A minibinder against the bacterial zinc uptake regulator

The target was a bacterial zinc uptake regulator of the Fur family.

Target sequence: MSTPKELQFIRGEHDHELCISSAMANAEQLCQQRGQRFTTLRRRVFELVWQQHRPIGAYEVLEKLQVDGRAAPPTVYRALDFLLDLGLIHRINSLNAYVGCVHPEYPHDGHFFICESCKAFAELDSPLITKAIEQSAADVDFEVHQHTVEIMGLCPRCRIKICREDT

Starting binder sequence: SLMAFLRRVLKTFYDQGRDNPELARRLLAEAERIARESGGEAGELAREIVESAEQVLEFAEERARR

Co-folded model of the target and the binder:
């Protein structure tokens, strides 16, 4: 039944309506379970992050919110922080941008493959990477509090497209 | 162009300023100068940048203290 280990690149060309509906329902359930208010603003920011099919920065979130009405930067940052704290979204630090979390039910640090060409991304939950980090830290008596892994490259589609187009 | 520059400054404030108050302060000073000296669309955008930067800077300083 579960497909949490499948690596899937999220692209802007596929239909996200089912993905967004499922993510929204999960977020509402998680907020209810934790006694947190999933306000209209928090819902809209969450939706915007998921709708983009690619990492989205705070500026683009604010810009899209102003189409719906006025919003101030601290309001956007507080909504983003709320979503981050609940594990509903992740931040990709190298891009100063946010993505929806495919597995919000489990606390985890973000491991990502990011396509340099089309910005498709895949979230990876790899015990092997986590073990390697922990072992390396132990070897030098370093206490790990958090980590992120962001790996830049080309997604399968762009690898094929670039190879064929000779560009 | 001045408008393209101001849009990039605005994006930088929102995307990076929350984590970098020194950058936000430098951009605020430049936007304040432009807001004072320019009218029209550029002046309006510069004034929006000033208001946004002040809010971003306050938020960033609160986070840095955590």
């Amino acid at each position: 039944m579960s497909t949490p280990k499948e690596l899937q690149f999220i692209r802007g060309e596929h239909d996200h309506e089912l993905c967004i509906s499922s993510a929204m329902a999960n977020a509402e359930q998680l907020c209810q379970q934790r006694g947190q208010r999933f306000t209209t603003l928090r819902r809209r920011v969450f939706e915007l992050v998921w709708q983009q099919h690619r990492p989205i920065g705070a500026y683009e979130v604010l810009e899209k919110l102003q189409v719906d009405g006025r919003a101030a930067p601290p309001t956007v940052y507080r909504a983003l922080d709320f979503l981050l704290d609940l594990g509903l979204i992740h931040r990709i630090n190298s891009l100063n941008a946010y993505v929806g979390c495919v597995h919000p039910e489990y606390p985890h640090d973000g491991h990502f493959f990011i396509c340099e060409s089309c910005k498709a991304f895949a979230e990876l939950d790899s015990p092997l990477i986590t073990k390697a980090i922990e072992q390396s830290a132990a070897d030098v008596d370093f206490e790990v509090h958090q980590h992120t892994v962001e790996i830049m490259g080309l997604c399968p589609r762009c690898r094929i497209k670039i190879c064929r187009e000779d560009t | 162009s001045l408008m393209a520059f101001l849009r990039r400054v605005l994006k930088t404030f929102y995307d990076q300023g929350r984590d970098n108050p020194e950058l936000a302060r430098r951009l605020l000073a430049e936007a304040e100068r432009i807001a004072r000296e320019s009218g029209g669309e550029a002046g309006e955008l510069a004034r929006e940048i000033v208001e946004s930067a002040e809010q971003v800077l306050e938020f960033a300083e609160e986070r840095a203290r955590r």

Every structure and binding effect described here was predicted by computation, not measured.

The first step made three swaps in the binder: serine in place of Tyr14, glutamate in place of Gln55 and histidine in place of Phe59. The variant ranked far worse than the start. Tyr14, on the binder's first helix, had lain against the target's Tyr59, Leu62 and Pro73. From the third helix, Gln55 and Phe59 had met target Pro74, with Phe59 also reaching Tyr77. No reliable binding arrangement emerged, plausibly because so much nonpolar surface had gone, though no single swap could be blamed.

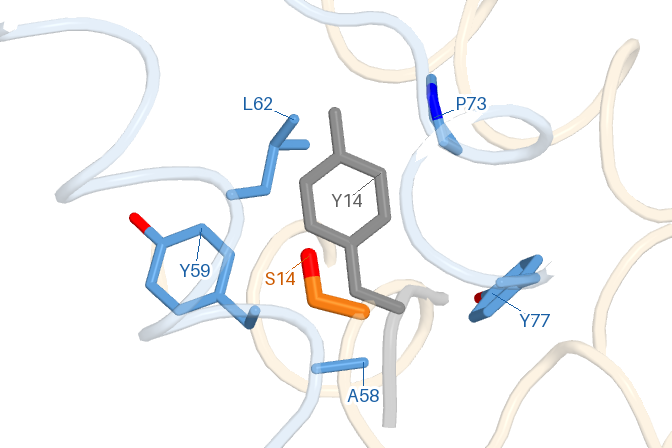
Serine (orange) in place of Tyr14 (gray), overlaid on the earlier pose, with target residues including Tyr59, Leu62 and Pro73 in blue. Only one of the repeated predictions is pictured each time, with dashes for its possible hydrogen bonds; only those that persist from model to model count as bonds in the text.

Serine in place of Asp15 also ranked far worse than the start. The aspartate had hydrogen-bonded to the backbone of the target's Ala58 and Tyr59, and with serine the binder could not be placed with confidence. Backbone amides at the beginning of a helix are good partners for a carboxylate, and a shorter, neutral side chain probably made a poor substitute.

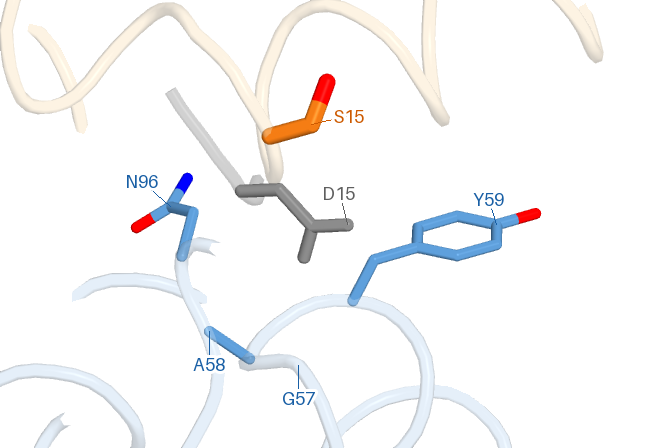
Serine in place of Asp15, beside target Gly57, Ala58 and Tyr59.

With valine in place of Phe13, the design ranked better and became the running best. Phe13 had made a backbone hydrogen bond to target Tyr77, whereas valine kept no consistent contact. Elsewhere, binder Asp15 gained a backbone hydrogen bond to target Arg91, and binder Phe59 settled against target Arg78. The benefit therefore seemed indirect, perhaps a small adjustment of the helices once the ring was gone.

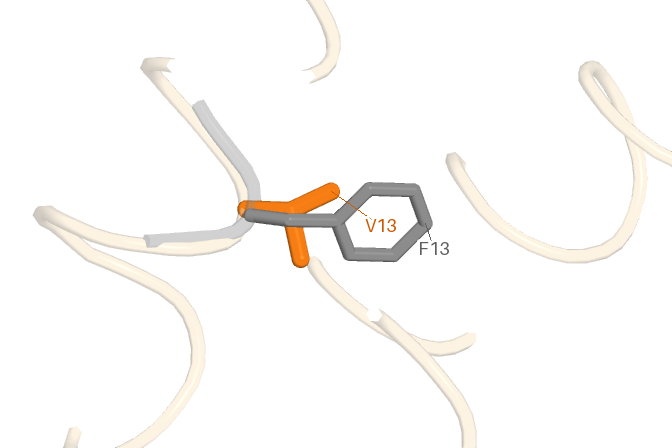
Valine in place of Phe13, with no target residue near enough to show.

Alanine in place of the new Val13 ranked worse, so valine stayed. Although alanine grazed target Tyr77, binder Asp15 lost its bond to target Arg91, and binder Arg63 lost its salt bridge to target Asp81. A medium-sized side chain here may have positioned the surrounding interface better than either a ring or a methyl group.

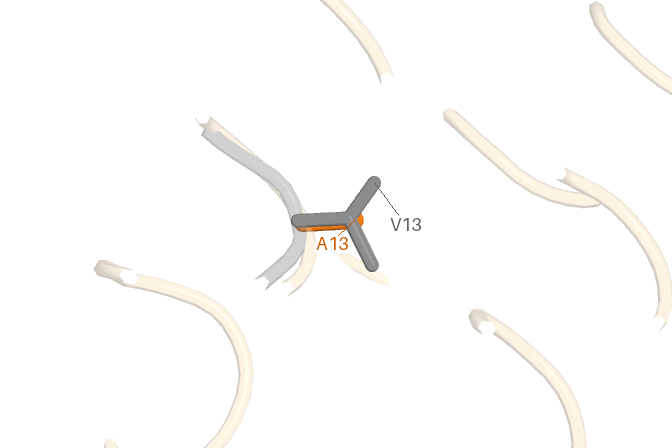
Alanine in place of Val13, with no target residue within drawing range.

The next step put methionine in place of Val56 and ranked far worse than the running best. Valine had nestled against the target's Pro73 and Tyr77, while the methionine variant gave no dependable complex. Both side chains are nonpolar, which suggested that the longer one did not fit the space.

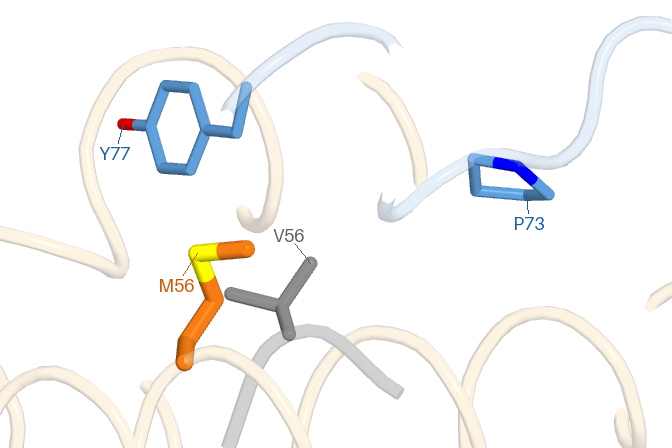
Methionine in place of Val56, next to target Pro73 and Tyr77.

Tryptophan in place of Glu48 ranked far worse as well. The glutamate, on the third helix, had formed a salt bridge with target Arg70. The swap removed that charge and added a bulky ring, but the binder's position became too uncertain to tell which mattered more.

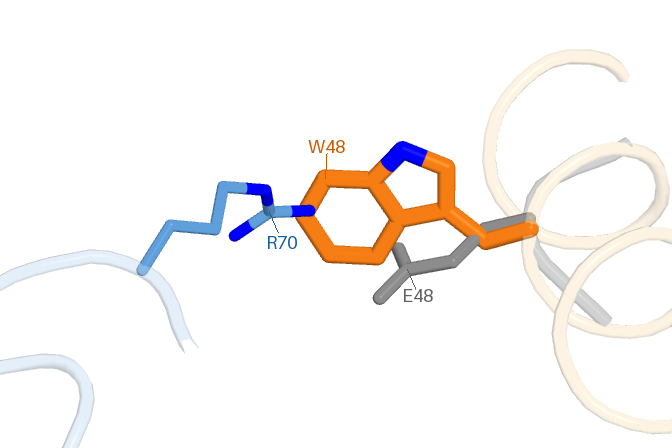
Tryptophan in place of Glu48, overlaid on the earlier pose near target Arg70.

Phenylalanine in place of Asp15, serine in place of Arg18 and aspartate in place of Glu48 were tried together, and the result ranked far worse. The original residues had all made polar links to the target: Asp15 to Ala58, Tyr59 and Arg91, Arg18 to Asp81, and Glu48 to Arg70. No trustworthy complex was predicted. Given the earlier serine swap at position 15, losing Asp15 may have been enough, but the effects were not separated.

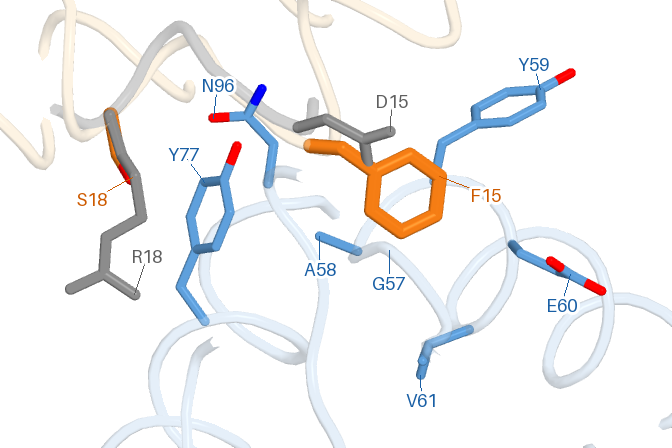
Phenylalanine in place of Asp15 and serine in place of Arg18, overlaid on the earlier pose near target Ala58, Tyr59 and Tyr77.

On its own, methionine in place of Arg18 ranked worse. The salt bridge to target Asp81 gave way to packing against target Tyr77. Binder Arg66 took up a pairing with Asp81, while binder Val56 lost touch with target Pro73. The new contacts apparently did not make up for the old ones.

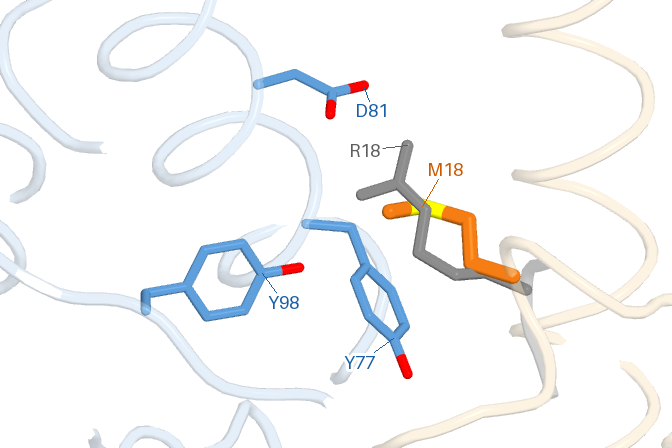
Methionine in place of Arg18, with target Tyr77, Asp81 and Tyr98.

A variant with tryptophan in place of Arg18 likewise ranked worse than the running best. Its ring rested on the target's Tyr77 and Asp81, and binder Arg66 again paired with that aspartate. Even a broad aromatic surface seemed less suited to this spot than a positive charge.

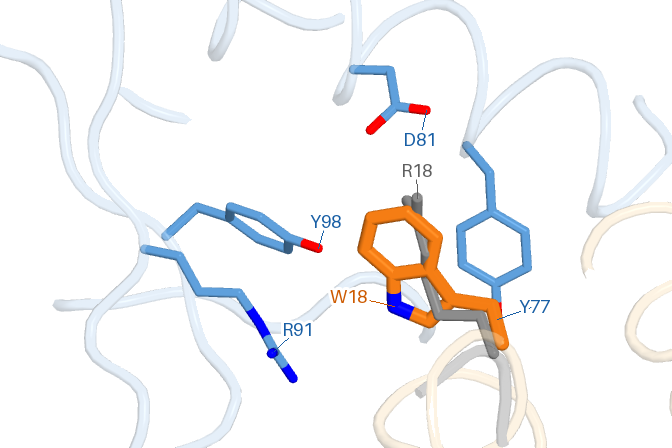
Tryptophan in place of Arg18, among target Tyr77, Asp81, Arg91 and Tyr98.

Tyrosine in place of Arg18 ranked far worse, and arginine was retained. Like methionine, tyrosine leaned on target Tyr77 and cost binder Val56 its contact with target Pro73. This time no replacement salt bridge to target Asp81 appeared, which may account for the larger drop.

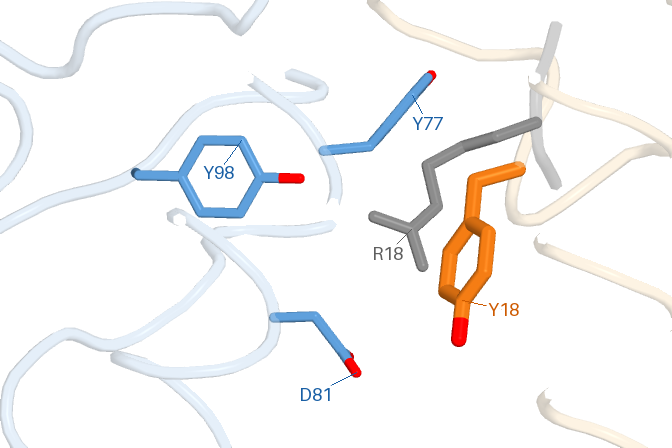
Tyrosine in place of Arg18, with target Tyr77, Asp81 and Tyr98.

When glutamate was put in place of Ser52, the design ranked far worse. Both residues lay against target Pro73, so the contacts did not explain the fall. One possibility was the cost of holding a longer, charged side chain beside a nonpolar patch.

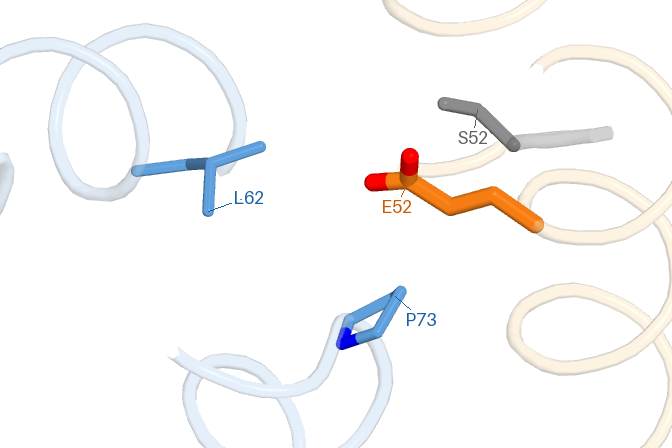
Glutamate in place of Ser52, near target Leu62 and Pro73.

Another step combined leucine in place of Lys11, alanine in place of Tyr14 and proline in place of Glu48. It ranked far worse, with no convincing placement on the target. Lys11 had touched target Tyr59, Tyr14 had covered target Ala58, Tyr59, Leu62 and Pro73, and Glu48 had paired with target Arg70. Alanine offers little surface for such packing and proline tends to disrupt a helix, so more than one cause was plausible.

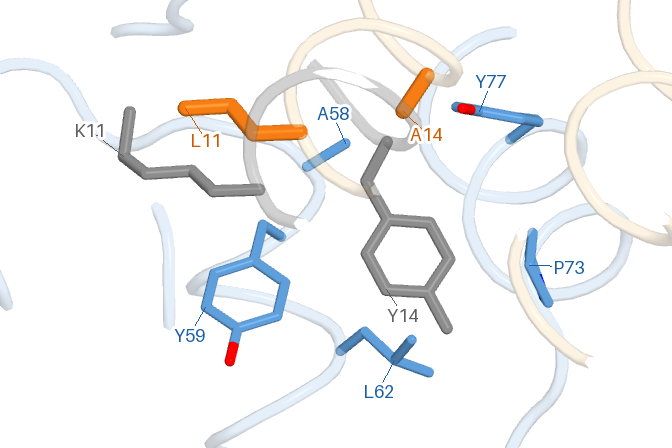
Alanine in place of Tyr14 and leucine in place of Lys11, overlaid on the earlier pose by target Tyr59, Leu62 and Pro73.

Tyrosine in place of Glu62 ranked worse. Neither residue held a lasting contact with the target from this third-helix position, and the interface offered no explanation.

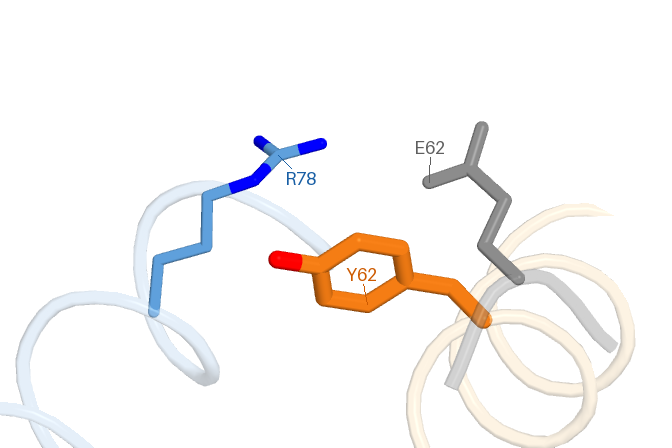
Tyrosine in place of Glu62, shown with target Arg78.

Glutamate in place of Leu10, isoleucine in place of Lys11 and tryptophan in place of Tyr14 came next. Together they ranked far better, joining Val13 in the running best. All three positions still lay against target Tyr59, and Glu10 added a hydrogen bond to it and a salt bridge to target Arg70. Trp14 kept the tyrosine's packing partners, extended to the target's Ala72 and Val76, and made a backbone hydrogen bond to its Tyr77. Wider nonpolar coverage and the new polar links could each have helped, but the gain belonged to the set.

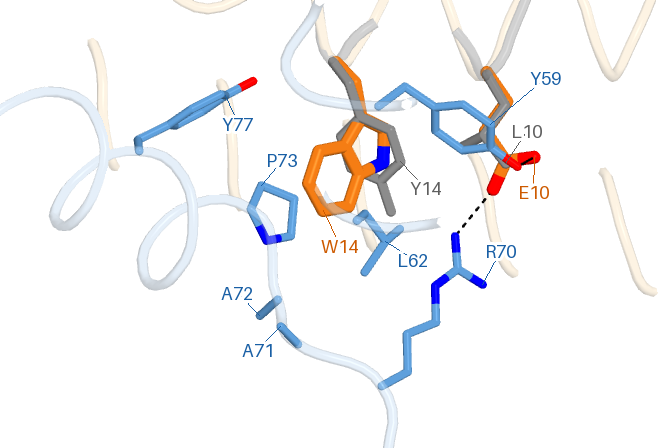
Tryptophan in place of Tyr14 and glutamate in place of Leu10, with target Tyr59, Arg70, Ala72 and Pro73.

Against this new running best, arginine in place of Glu48 ranked worse. The salt bridge to target Arg70 disappeared, leaving only a glancing contact with target Tyr59. Bringing a positive charge near the target's arginine was probably unfavorable.

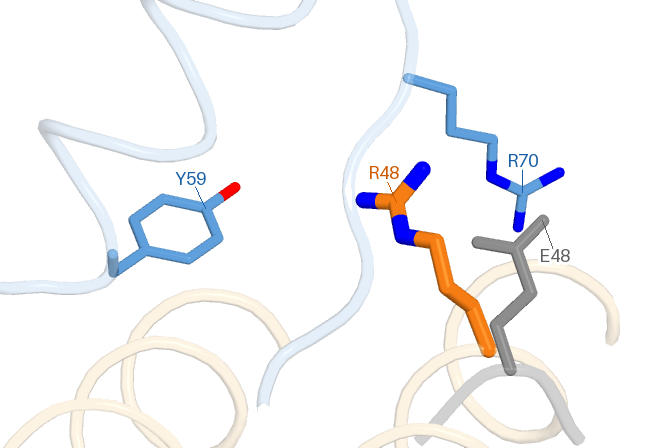
Arginine in place of Glu48, near target Tyr59 and Arg70.

Isoleucine in place of Trp14 ranked better and was carried forward. It retained packing against the target's Ala58, Tyr59 and Pro73 and the backbone hydrogen bond to Tyr77, but no longer reached Leu62, Ala72 or Val76. Binder Glu10 lost its hydrogen bond to target Tyr59, and both it and binder Glu48 lost their salt bridges to target Arg70. These losses did not explain an improvement. The compact, branched side chain may simply have fitted the center of the nonpolar patch more comfortably.

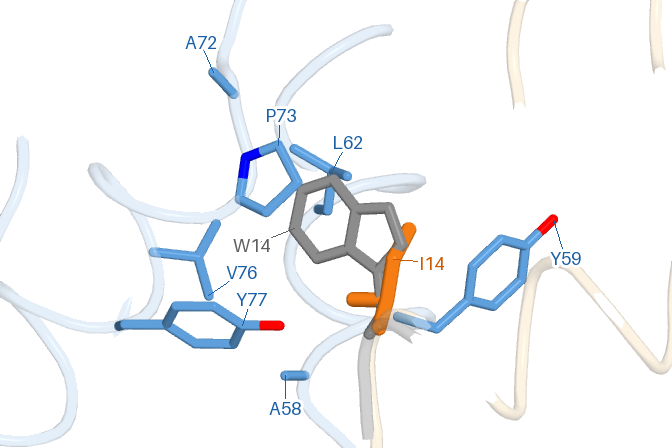
Isoleucine in place of Trp14, among target Ala58, Tyr59, Leu62, Pro73 and Tyr77.

With arginine in place of Ile14, the design ranked far worse. The isoleucine had sat among the target's Ala58, Tyr59 and Pro73, and the variant had no well-defined way of binding. A site that had accommodated tyrosine, tryptophan and isoleucine presumably offered a charged group little in return for shedding its water.

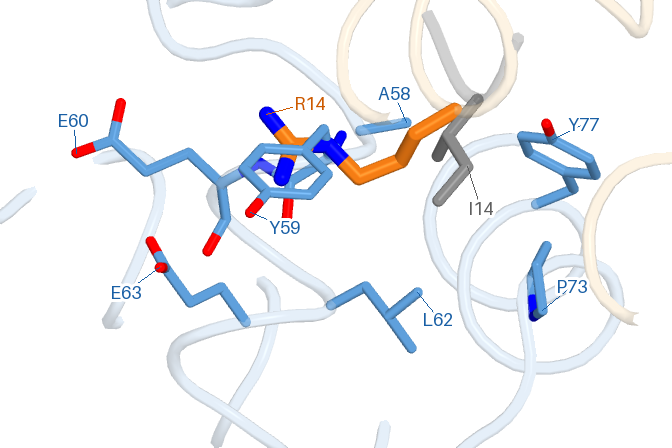
Arginine in place of Ile14, overlaid on the earlier pose by target Ala58, Tyr59 and Pro73.

Valine in place of Ser52 ranked about the same, and the running best kept serine. By now either residue only brushed target Pro73. Set beside the earlier glutamate swap, this suggested that the position tolerated small, uncharged side chains, whether polar or not.

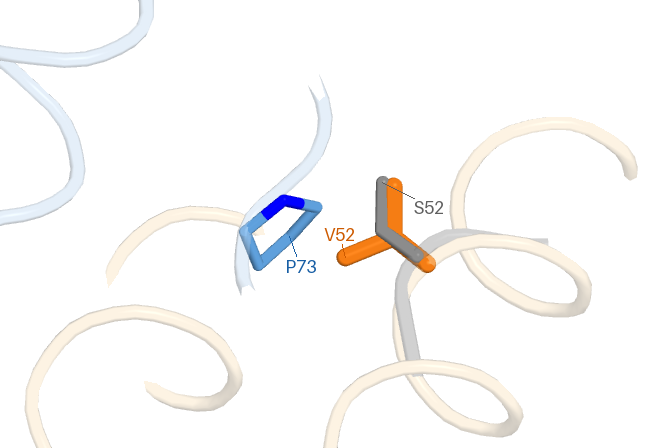
Valine in place of Ser52, beside target Pro73.

A step with methionine in place of Val13, proline in place of Ile14 and glutamate in place of Asp15 ranked far worse and yielded no reliable complex. Val13 had only skimmed target Tyr77, but Ile14 had occupied the nonpolar patch, and Asp15 had rested on target Gly57 while bonding to the backbone of Ala58 and Tyr59. Proline could have distorted the helix, and glutamate could have carried its carboxylate too far, although none of the three swaps was tested alone.

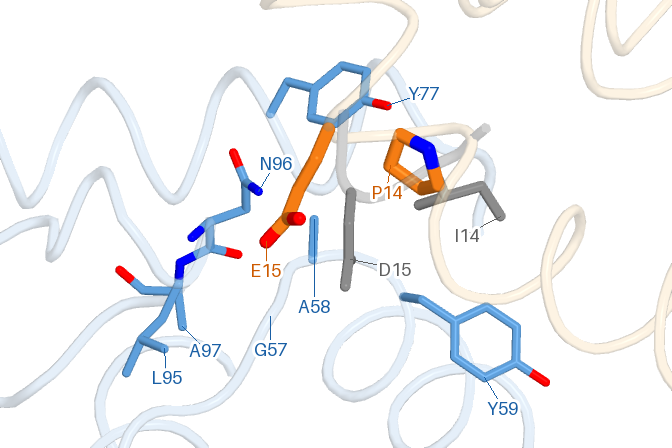
Proline in place of Ile14 and glutamate in place of Asp15, overlaid on the earlier pose near target Gly57, Ala58, Tyr59 and Tyr77.

The best design overall carried glutamate in place of Leu10, isoleucine in place of Lys11, valine in place of Phe13 and isoleucine in place of Tyr14. It ranked far better than the start, and its interface was predicted with confidence.

Final binder sequence: SLMAFLRRVEITVIDQGRDNPELARRLLAEAERIARESGGEAGELAREIVESAEQVLEFAEERARR

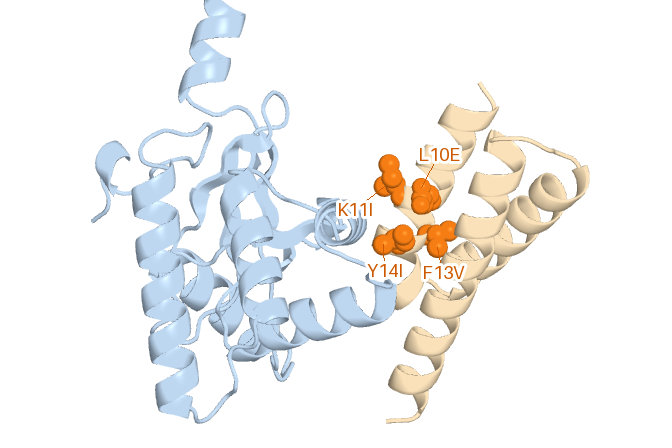
The whole final complex, with the target in pale blue, the binder in pale orange and side chains that differ from the start as orange spheres.

On the binder's first helix, the predictions favored a substantial nonpolar side chain at position 14, with isoleucine preferred to tryptophan, against the target's Ala58, Tyr59 and Pro73. They favored aspartate at 15 to meet the target backbone at Ala58 and Tyr59, arginine at 18 to pair with target Asp81, and valine at 13, apparently in a supporting role. Binder Glu10 and Ile11 lay on target Tyr59, though their separate worth remained unknown. Binder Gln16 and Asp19, which met target Asn96 and Arg91 respectively, were never varied.

On the third helix, the favored design set a compact valine at 56 against target Pro73 and Tyr77, and kept a small, uncharged residue at 52 and glutamates at 48 and 62. Binder Gln55 and Phe59 covered the surface around target Pro74, and binder Arg63 gave target Asp81 another partner, but none of these three was tested singly. The predictions disfavored arginine at 14, serine at 15, neutral replacements at 18, tryptophan or arginine at 48, glutamate at 52 and methionine at 56, as well as the combinations that put proline in a helix or a very small residue at 14. Overall, they appeared to reward a close match of shape and charge more than sheer extent of contact.